Sequence edits in a minibinder against a Serratia phage tail protein

Target, a phage tail protein from Serratia: MSYGYSATTNTFYVIEEKDDFQANGTWPDDVTPITDEEWNTYRVQGQRGKVRGADAQGRPCWIDAPQLTPLQQVEIASWEKAARLEMAGKAIAPLQDADDLGVATAEEKALLLAWKRYRVLINRVDTESASDIDWPTIPDA

Starting minibinder: MKKHRYIFTLRYQGKLYTIEVEPDKAVYFDDVDFIGFPTKDEDTITVVFKVDGEKFEVKAKRV

Predicted starting complex, target first:
Amino acid sequence: MSYGYSATTNTFYVIEEKDDFQANGTWPDDVTPITDEEWNTYRVQGQRGKVRGADAQGRPCWIDAPQLTPLQQVEIASWEKAARLEMAGKAIAPLQDADDLGVATAEEKALLLAWKRYRVLINRVDTESASDIDWPTIPDA
Amino acid sequence: MKKHRYIFTLRYQGKLYTIEVEPDKAVYFDDVDFIGFPTKDEDTITVVFKVDGEKFEVKAKRV
Repeated sequence: MSYGYSATTNTFYVIEEKDDFQANGTWPDDVTPITDEEWNTYRVQGQRGKVRGADAQGRPCWIDAPQLTPLQQVEIASWEKAARLEMAGKAIAPLQDADDLGVATAEEKALLLAWKRYRVLINRVDTESASDIDWPTIPDA
Repeated sequence: MKKHRYIFTLRYQGKLYTIEVEPDKAVYFDDVDFIGFPTKDEDTITVVFKVDGEKFEVKAKRV
């Protein structure tokens, strides 16, 4: 597989797939082939405080992480809250069914209670005060 | 709590997303918000994220 990088989108592409995505208008004009070393270095998270960016030549490099705007912070917190609520619901449903049918084990009953407490706490999180949210800890499964 | 590394790669519409995730943690990376959830199997975690308004749920394996 050959990999490319677009400074405009700050993302990677599989060069062999160009024709498929160019027809859909989703292939940037500035995709440039990169080495395997560049691909392996910059496709993962960098050191703390660093993010991937583009240098003056359109190649990937490490830059200082920009601060998120207050609006971005609220949006991220809101998404995290929604995702945690959804996952809690998925964990609760089978445990609740077992308890309703009188076949839940003691362990399942304890876990059901822990997930319900977790969901209550998540639901109370104020995402509009998005700095330093103290997220409840997910129950031990 | 031991720090296990969980890495996955997603190919979506020509873009490649590679992310290191931890259980019970969220990370904002590559303009995507990823949230890891523990599973019963310490060798995997569930990763939830949204790209272009579409939700995904995948399993990532421990490195």

All structures and outcomes described here are computed predictions, plausible but not checked by measurement.

Design 1. With D33A, in the binder's fourth strand, computed binding goes down. In the starting design, D33 rests against target W79 and hydrogen-bonds to it through the binder's backbone. Alanine may leave too little side chain against that large ring, but the variant cannot be placed reliably on the target, so its contacts are unknown.

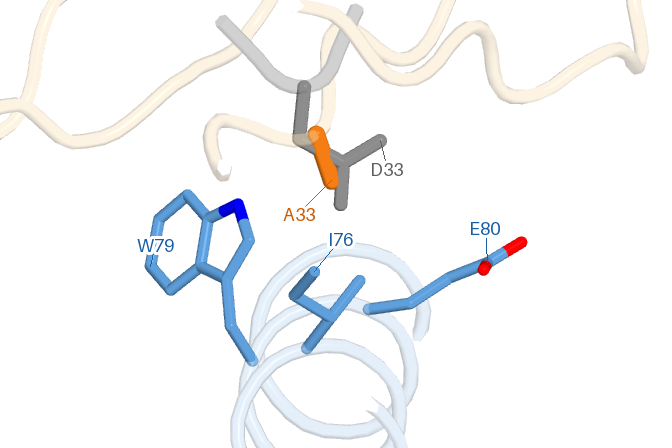
D33A beside target I76, W79 and E80, with the old side chain gray, the new one orange and the target's residues blue. Each close-up shows one of several predicted models, with close polar atoms joined by dashes; some don't hold up in repeat predictions, and the text doesn't count them.

Design 2. I19V/E20L/D30E sends computed binding sharply down. In the binder's second strand, I19 grazes target Q45 and the backbone of E20 hydrogen-bonds to it, while loop residue D30 forms a salt bridge with target R52. No dependable complex emerges for the variant, and the loss cannot be assigned to any one edit.

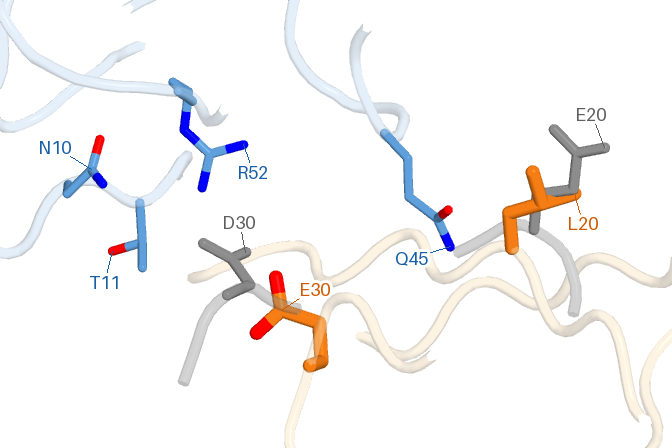
D30E and E20L, overlaid on the earlier pose, near target N10, T11, Q45 and R52.

Design 3. The loop edit G14N leaves computed binding about the same. Glycine lies at the fringe of target F12, Y13, V14 and F21, whereas asparagine settles against target T26. The added contact apparently brings little net benefit, and the starting design remains the running best.

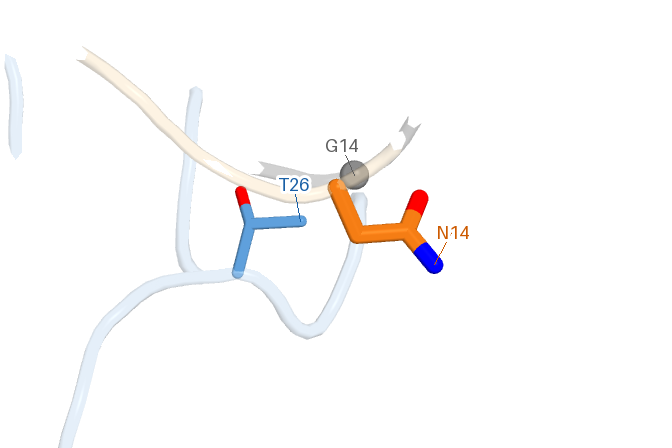
G14N beside target T26, with the old binder overlaid on the new pose.

Design 4. After V27Q, in the third strand, computed binding goes down. Valine only brushes target Q45, and the variant's placement is uncertain, so the contacts do not explain the drop. One possibility is that valine, a good strand former, helps keep the binder in shape.

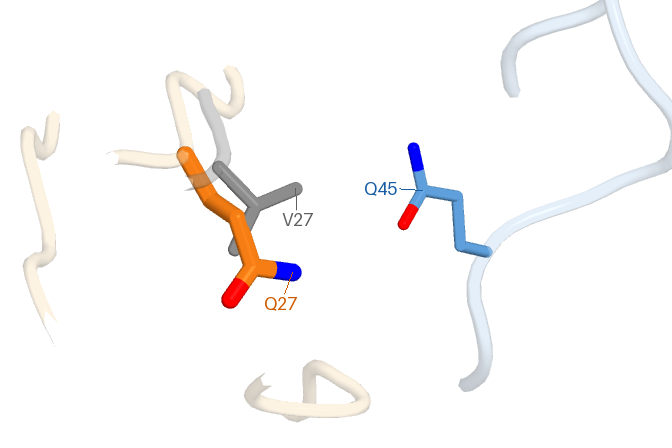
V27Q shown with target Q45.

Design 5. E20Q takes computed binding far down. The binder's hydrogen bond from this position to target Q45 uses the backbone, which glutamine also offers, yet the variant finds no convincing fit. Both replacements of E20 so far remove a negative charge, which suggests that the charge matters, although the contacts do not show why.

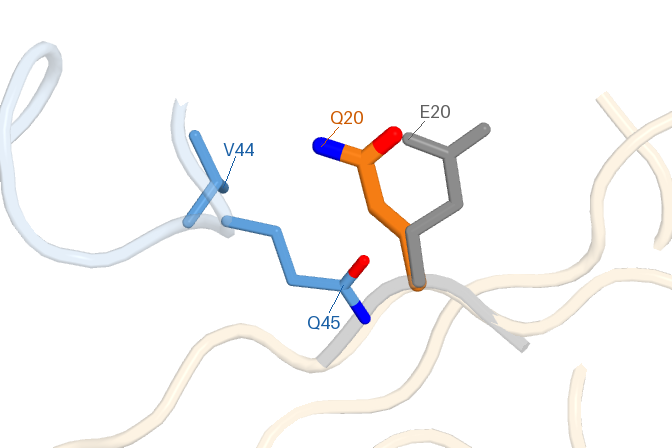
E20Q, overlaid on the earlier pose, near target V44 and Q45.

Design 6. With D33Y, computed binding holds roughly level. Tyrosine keeps the contact with target W79 and extends to I76 on the same helix, but the backbone hydrogen bond to W79 is gone. The wider packing may simply offset the lost bond, and the edit is not kept.

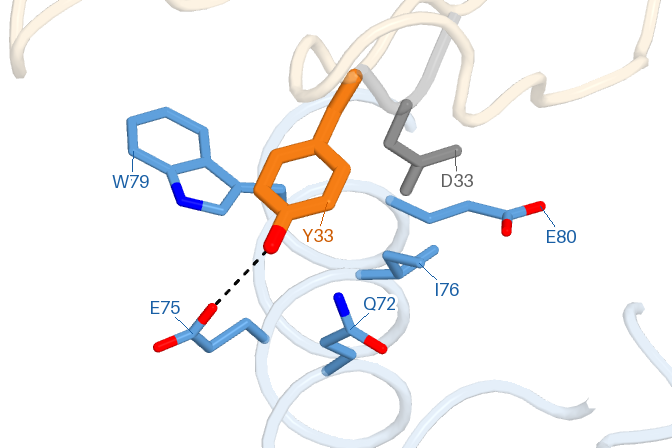
D33Y among target Q72, E75, I76, W79 and E80.

Design 7. I35K, in the fourth strand, brings computed binding steeply down. Isoleucine lies against target E80, so a lysine might seem a natural partner for that acid, but the variant has no trustworthy bound arrangement. The site probably depends on nonpolar packing, which a flexible, charged side chain supplies poorly.

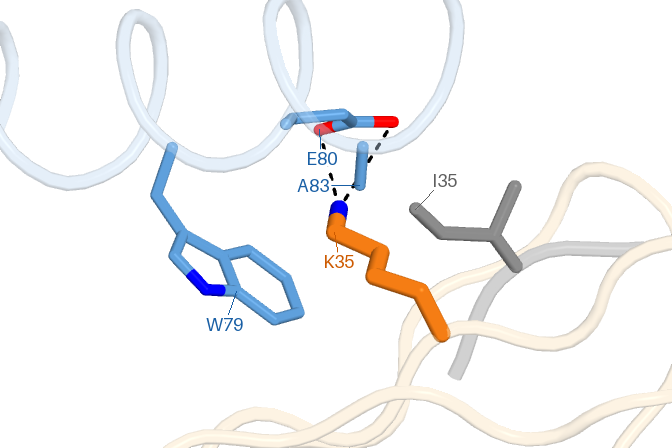
I35K facing target W79, E80 and A83.

Design 8. T18D, in the second strand, makes little difference to computed binding. Aspartate sits against target R43 as threonine does and adds a salt bridge to it, while binder L16 loses contact with target V14. A new charge pair need not help, since both partners must shed water to form it. The starting design is still the running best.

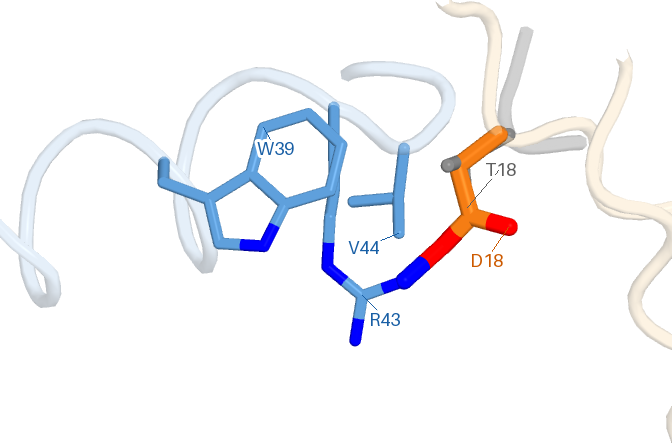
T18D with target W39, R43 and V44.

Design 9. With D33Q, computed binding goes up. Glutamine gives up the backbone hydrogen bond to target W79 but touches both W79 and I76 and hydrogen-bonds to the backbone of I76. Tyrosine reaches the same two residues without a gain, so this new bond may be what sets glutamine apart. Elsewhere, binder F29 shifts from target Q45 to R52. D33Q is carried forward in the running best.

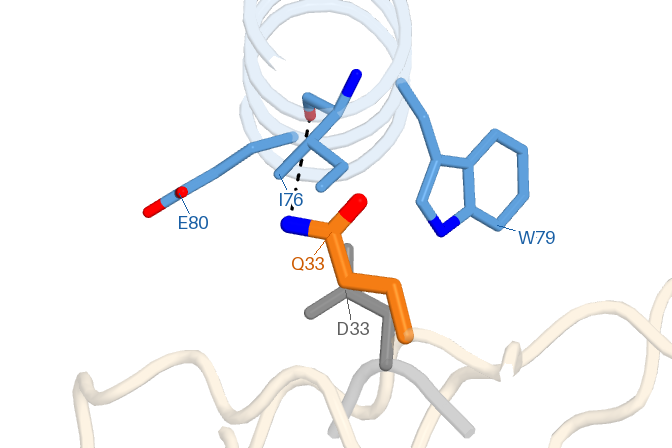
D33Q next to target I76, W79 and E80.

Design 10. The loop edit D24V drives computed binding far down. In the running best, D24 forms a salt bridge with target R84, leans on target I138 and hydrogen-bonds to its backbone. Valine's side chain can make neither polar interaction, a likely reason that no reliable complex is predicted.

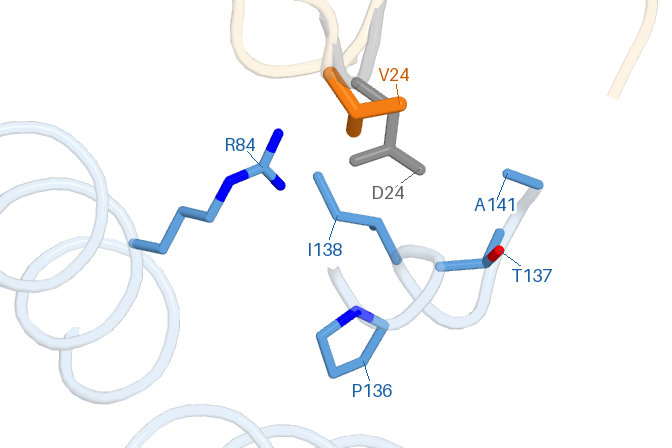
D24V, overlaid on the earlier pose, near target R84, T137 and I138.

Design 11. Under F37I, in the fourth strand, computed binding goes down by a wide margin. The phenylalanine ring spans target R84 and M87 on a helix and I138 on a loop. Isoleucine is also hydrophobic but is probably too short to cover that patch, and the variant's position on the target is unresolved.

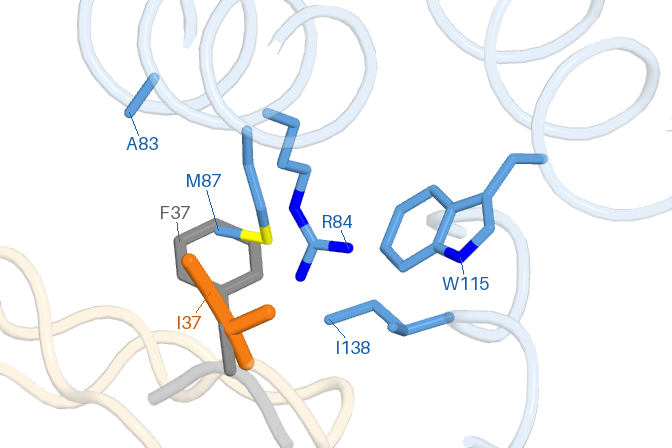
F37I amid target A83, R84, M87, W115 and I138.

Design 12. F34A, also in the fourth strand, moves computed binding up. Phenylalanine has no lasting contact with the target and alanine only skims target W79, so the effect is probably indirect. Removing the ring may let the binder settle differently: its F29 leaves target R52 for R43, V44 and Q45, while its I7 and I35 lose packing against target V44 and E80, respectively. The running best now carries D33Q/F34A.

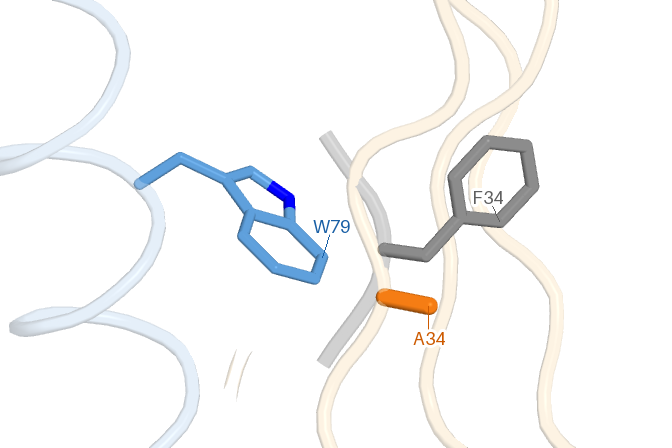
F34A shown with target W79.

Design 13. For G14D/Y17Q/D24N, computed binding goes sharply down. D14 meets target F21 and hydrogen-bonds to T26, while Q17, in the second strand, loses tyrosine's faint contact with target T11. N24 keeps its hold on target I138 but has a backbone hydrogen bond to R84 in place of the salt bridge. That loss fits the D24V result, but binder K15 and L16 also lose packing around target Y13 and V14, so the cause is not isolated.

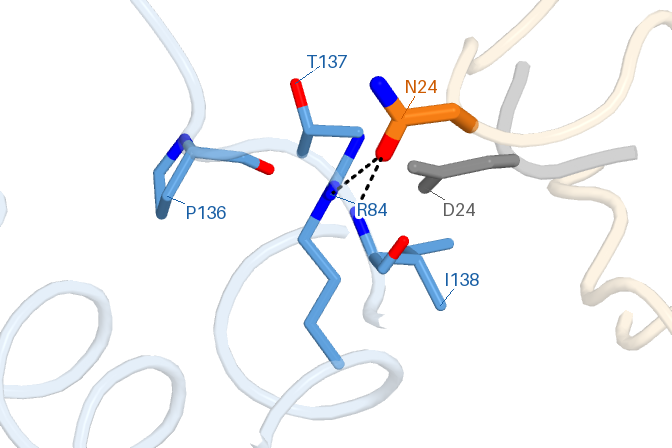
D24N near target R84, P136, T137 and I138.

Design 14. With I7E/V48Y/F49A, computed binding goes up. In the first strand, E7 turns a marginal contact with target R43 into a salt bridge. In the fifth, Y48 trades valine's contact with target W79 for A83, E86 and M87 further along the helix, plus a hydrogen bond to K90. Binder position 49 only grazes W79 before and after. E7 and Y48 are both plausible contributors, though neither is tested alone, and all three edits join the running best.

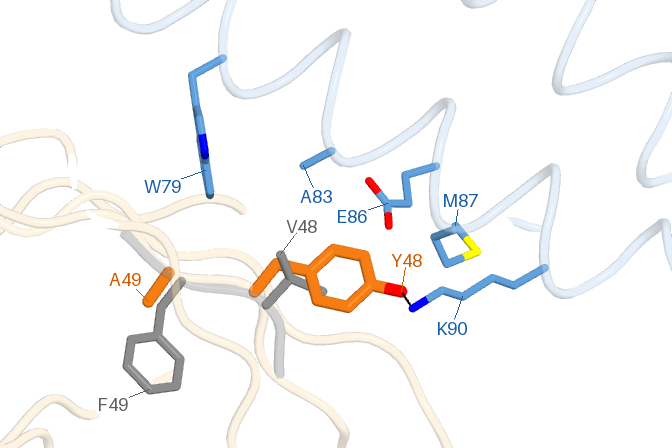
V48Y and F49A along target W79, A83, E86, M87 and K90.

Design 15. K15L/D30Q/Q33F pulls computed binding a long way down. In the second strand, K15 touches target T9, T11 and Y13, but leucine retains only Y13. Q30 exchanges the salt bridge with target R52 for packing and hydrogen bonds to N10 and the R52 backbone, and F33 contacts target W79 and E80 but no longer I76. Binder L16 also loses its backbone pairing with target F12. Loosening of this strand edge may contribute, but the edits cannot be separated.

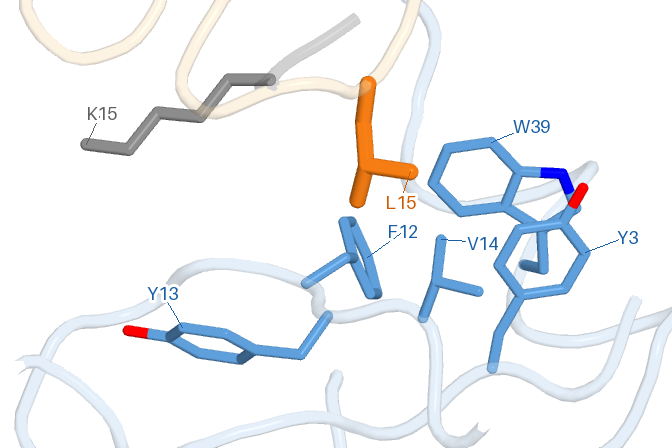
K15L near target F12, Y13 and V14, with the old binder overlaid on the new pose.

Design 16. When A34V/I35M/F37N is applied to the fourth strand, computed binding goes steeply down. Position 34 stays marginal to target W79, and M35 keeps target W79 and R84 while swapping E80 for A83. N37 touches only target M87, giving up R84 and I138, and binder T18, D24 and Y48 also lose contacts. The missing ring is a likely factor, given the result of F37I alone.

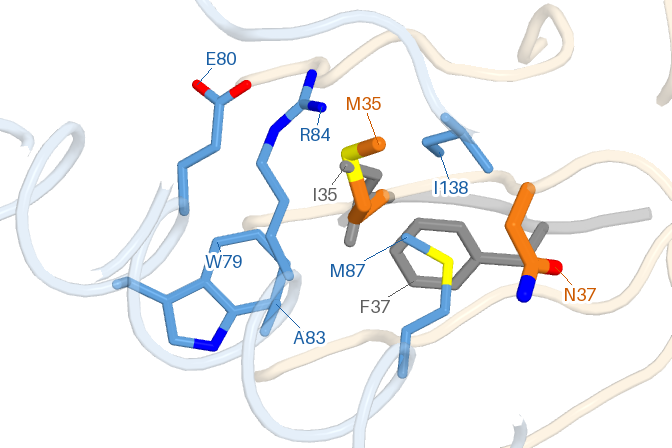
I35M and F37N with target W79, E80, A83, R84, M87 and I138.

Design 17. K25E/Q33K/F37I moves computed binding down. In the loop, E25 loses lysine's light touch on target R84, while K33 lies against target I76 and W79 as glutamine does. I37 reaches only target M87, again suggesting too little coverage, though the other edits may matter. Binder D24 also loses a backbone hydrogen bond to target R84, and binder Y48 parts from target E86.

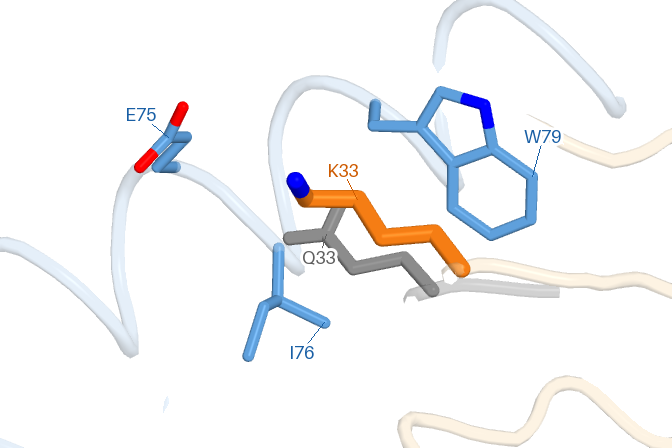
Q33K beside target E75, I76 and W79.

Design 18. With E57D, in the sixth strand, computed binding is essentially unchanged. Either acid forms a salt bridge with target K90, whose flexible side chain can presumably adjust to a shorter partner. The running best keeps E57.

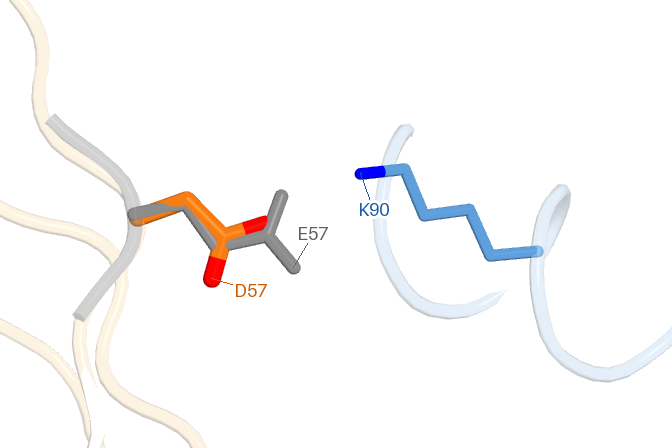
E57D shown with target K90.

The best design overall is design 14, which carries I7E/D33Q/F34A/V48Y/F49A. Its complex is predicted with confidence, and its computed binding is far above that of the starting design.

Final sequence: MKKHRYEFTLRYQGKLYTIEVEPDKAVYFDDVQAIGFPTKDEDTITVYAKVDGEKFEVKAKRV

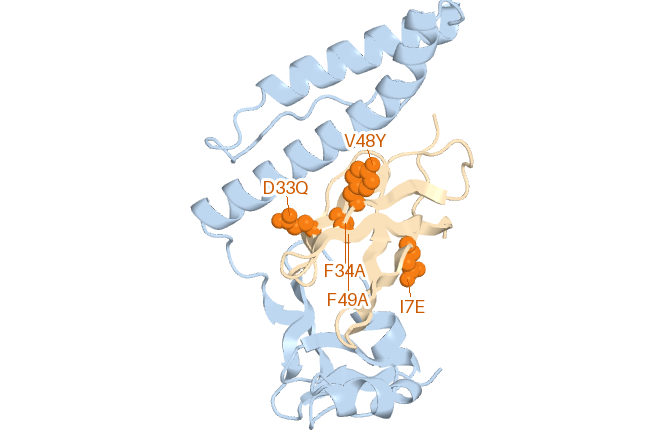
The whole final complex, with the target pale blue, the binder pale orange and the side chains that differ from the start as orange spheres.

Along the target helix running from I76 to K90, the predictions favor broad packing with polar groups at its ends. On the binder, this means glutamine at 33 against target I76 and W79, isoleucine at 35, and phenylalanine at 37 spanning target R84, M87 and I138. Tyrosine at 48, tested only with E7 and A49, extends the coverage to target K90, which pairs with either acid at 57. Alanine is preferred to phenylalanine at 34, despite making little contact.

Elsewhere, the favored binder sets acids opposite the target's arginines: D24 with R84, D30 with R52 and E7 with R43. Its R11 pairs with target E17, its E20 lies by target V44 and Q45, and its K15 and L16 follow the target strand around F12, where the two backbones hydrogen-bond. The predictions argue against removing the charge at binder position 20 or 24, shrinking 33 to alanine, placing glutamine at 27 or lysine at 35, and giving up the aromatic ring at 37.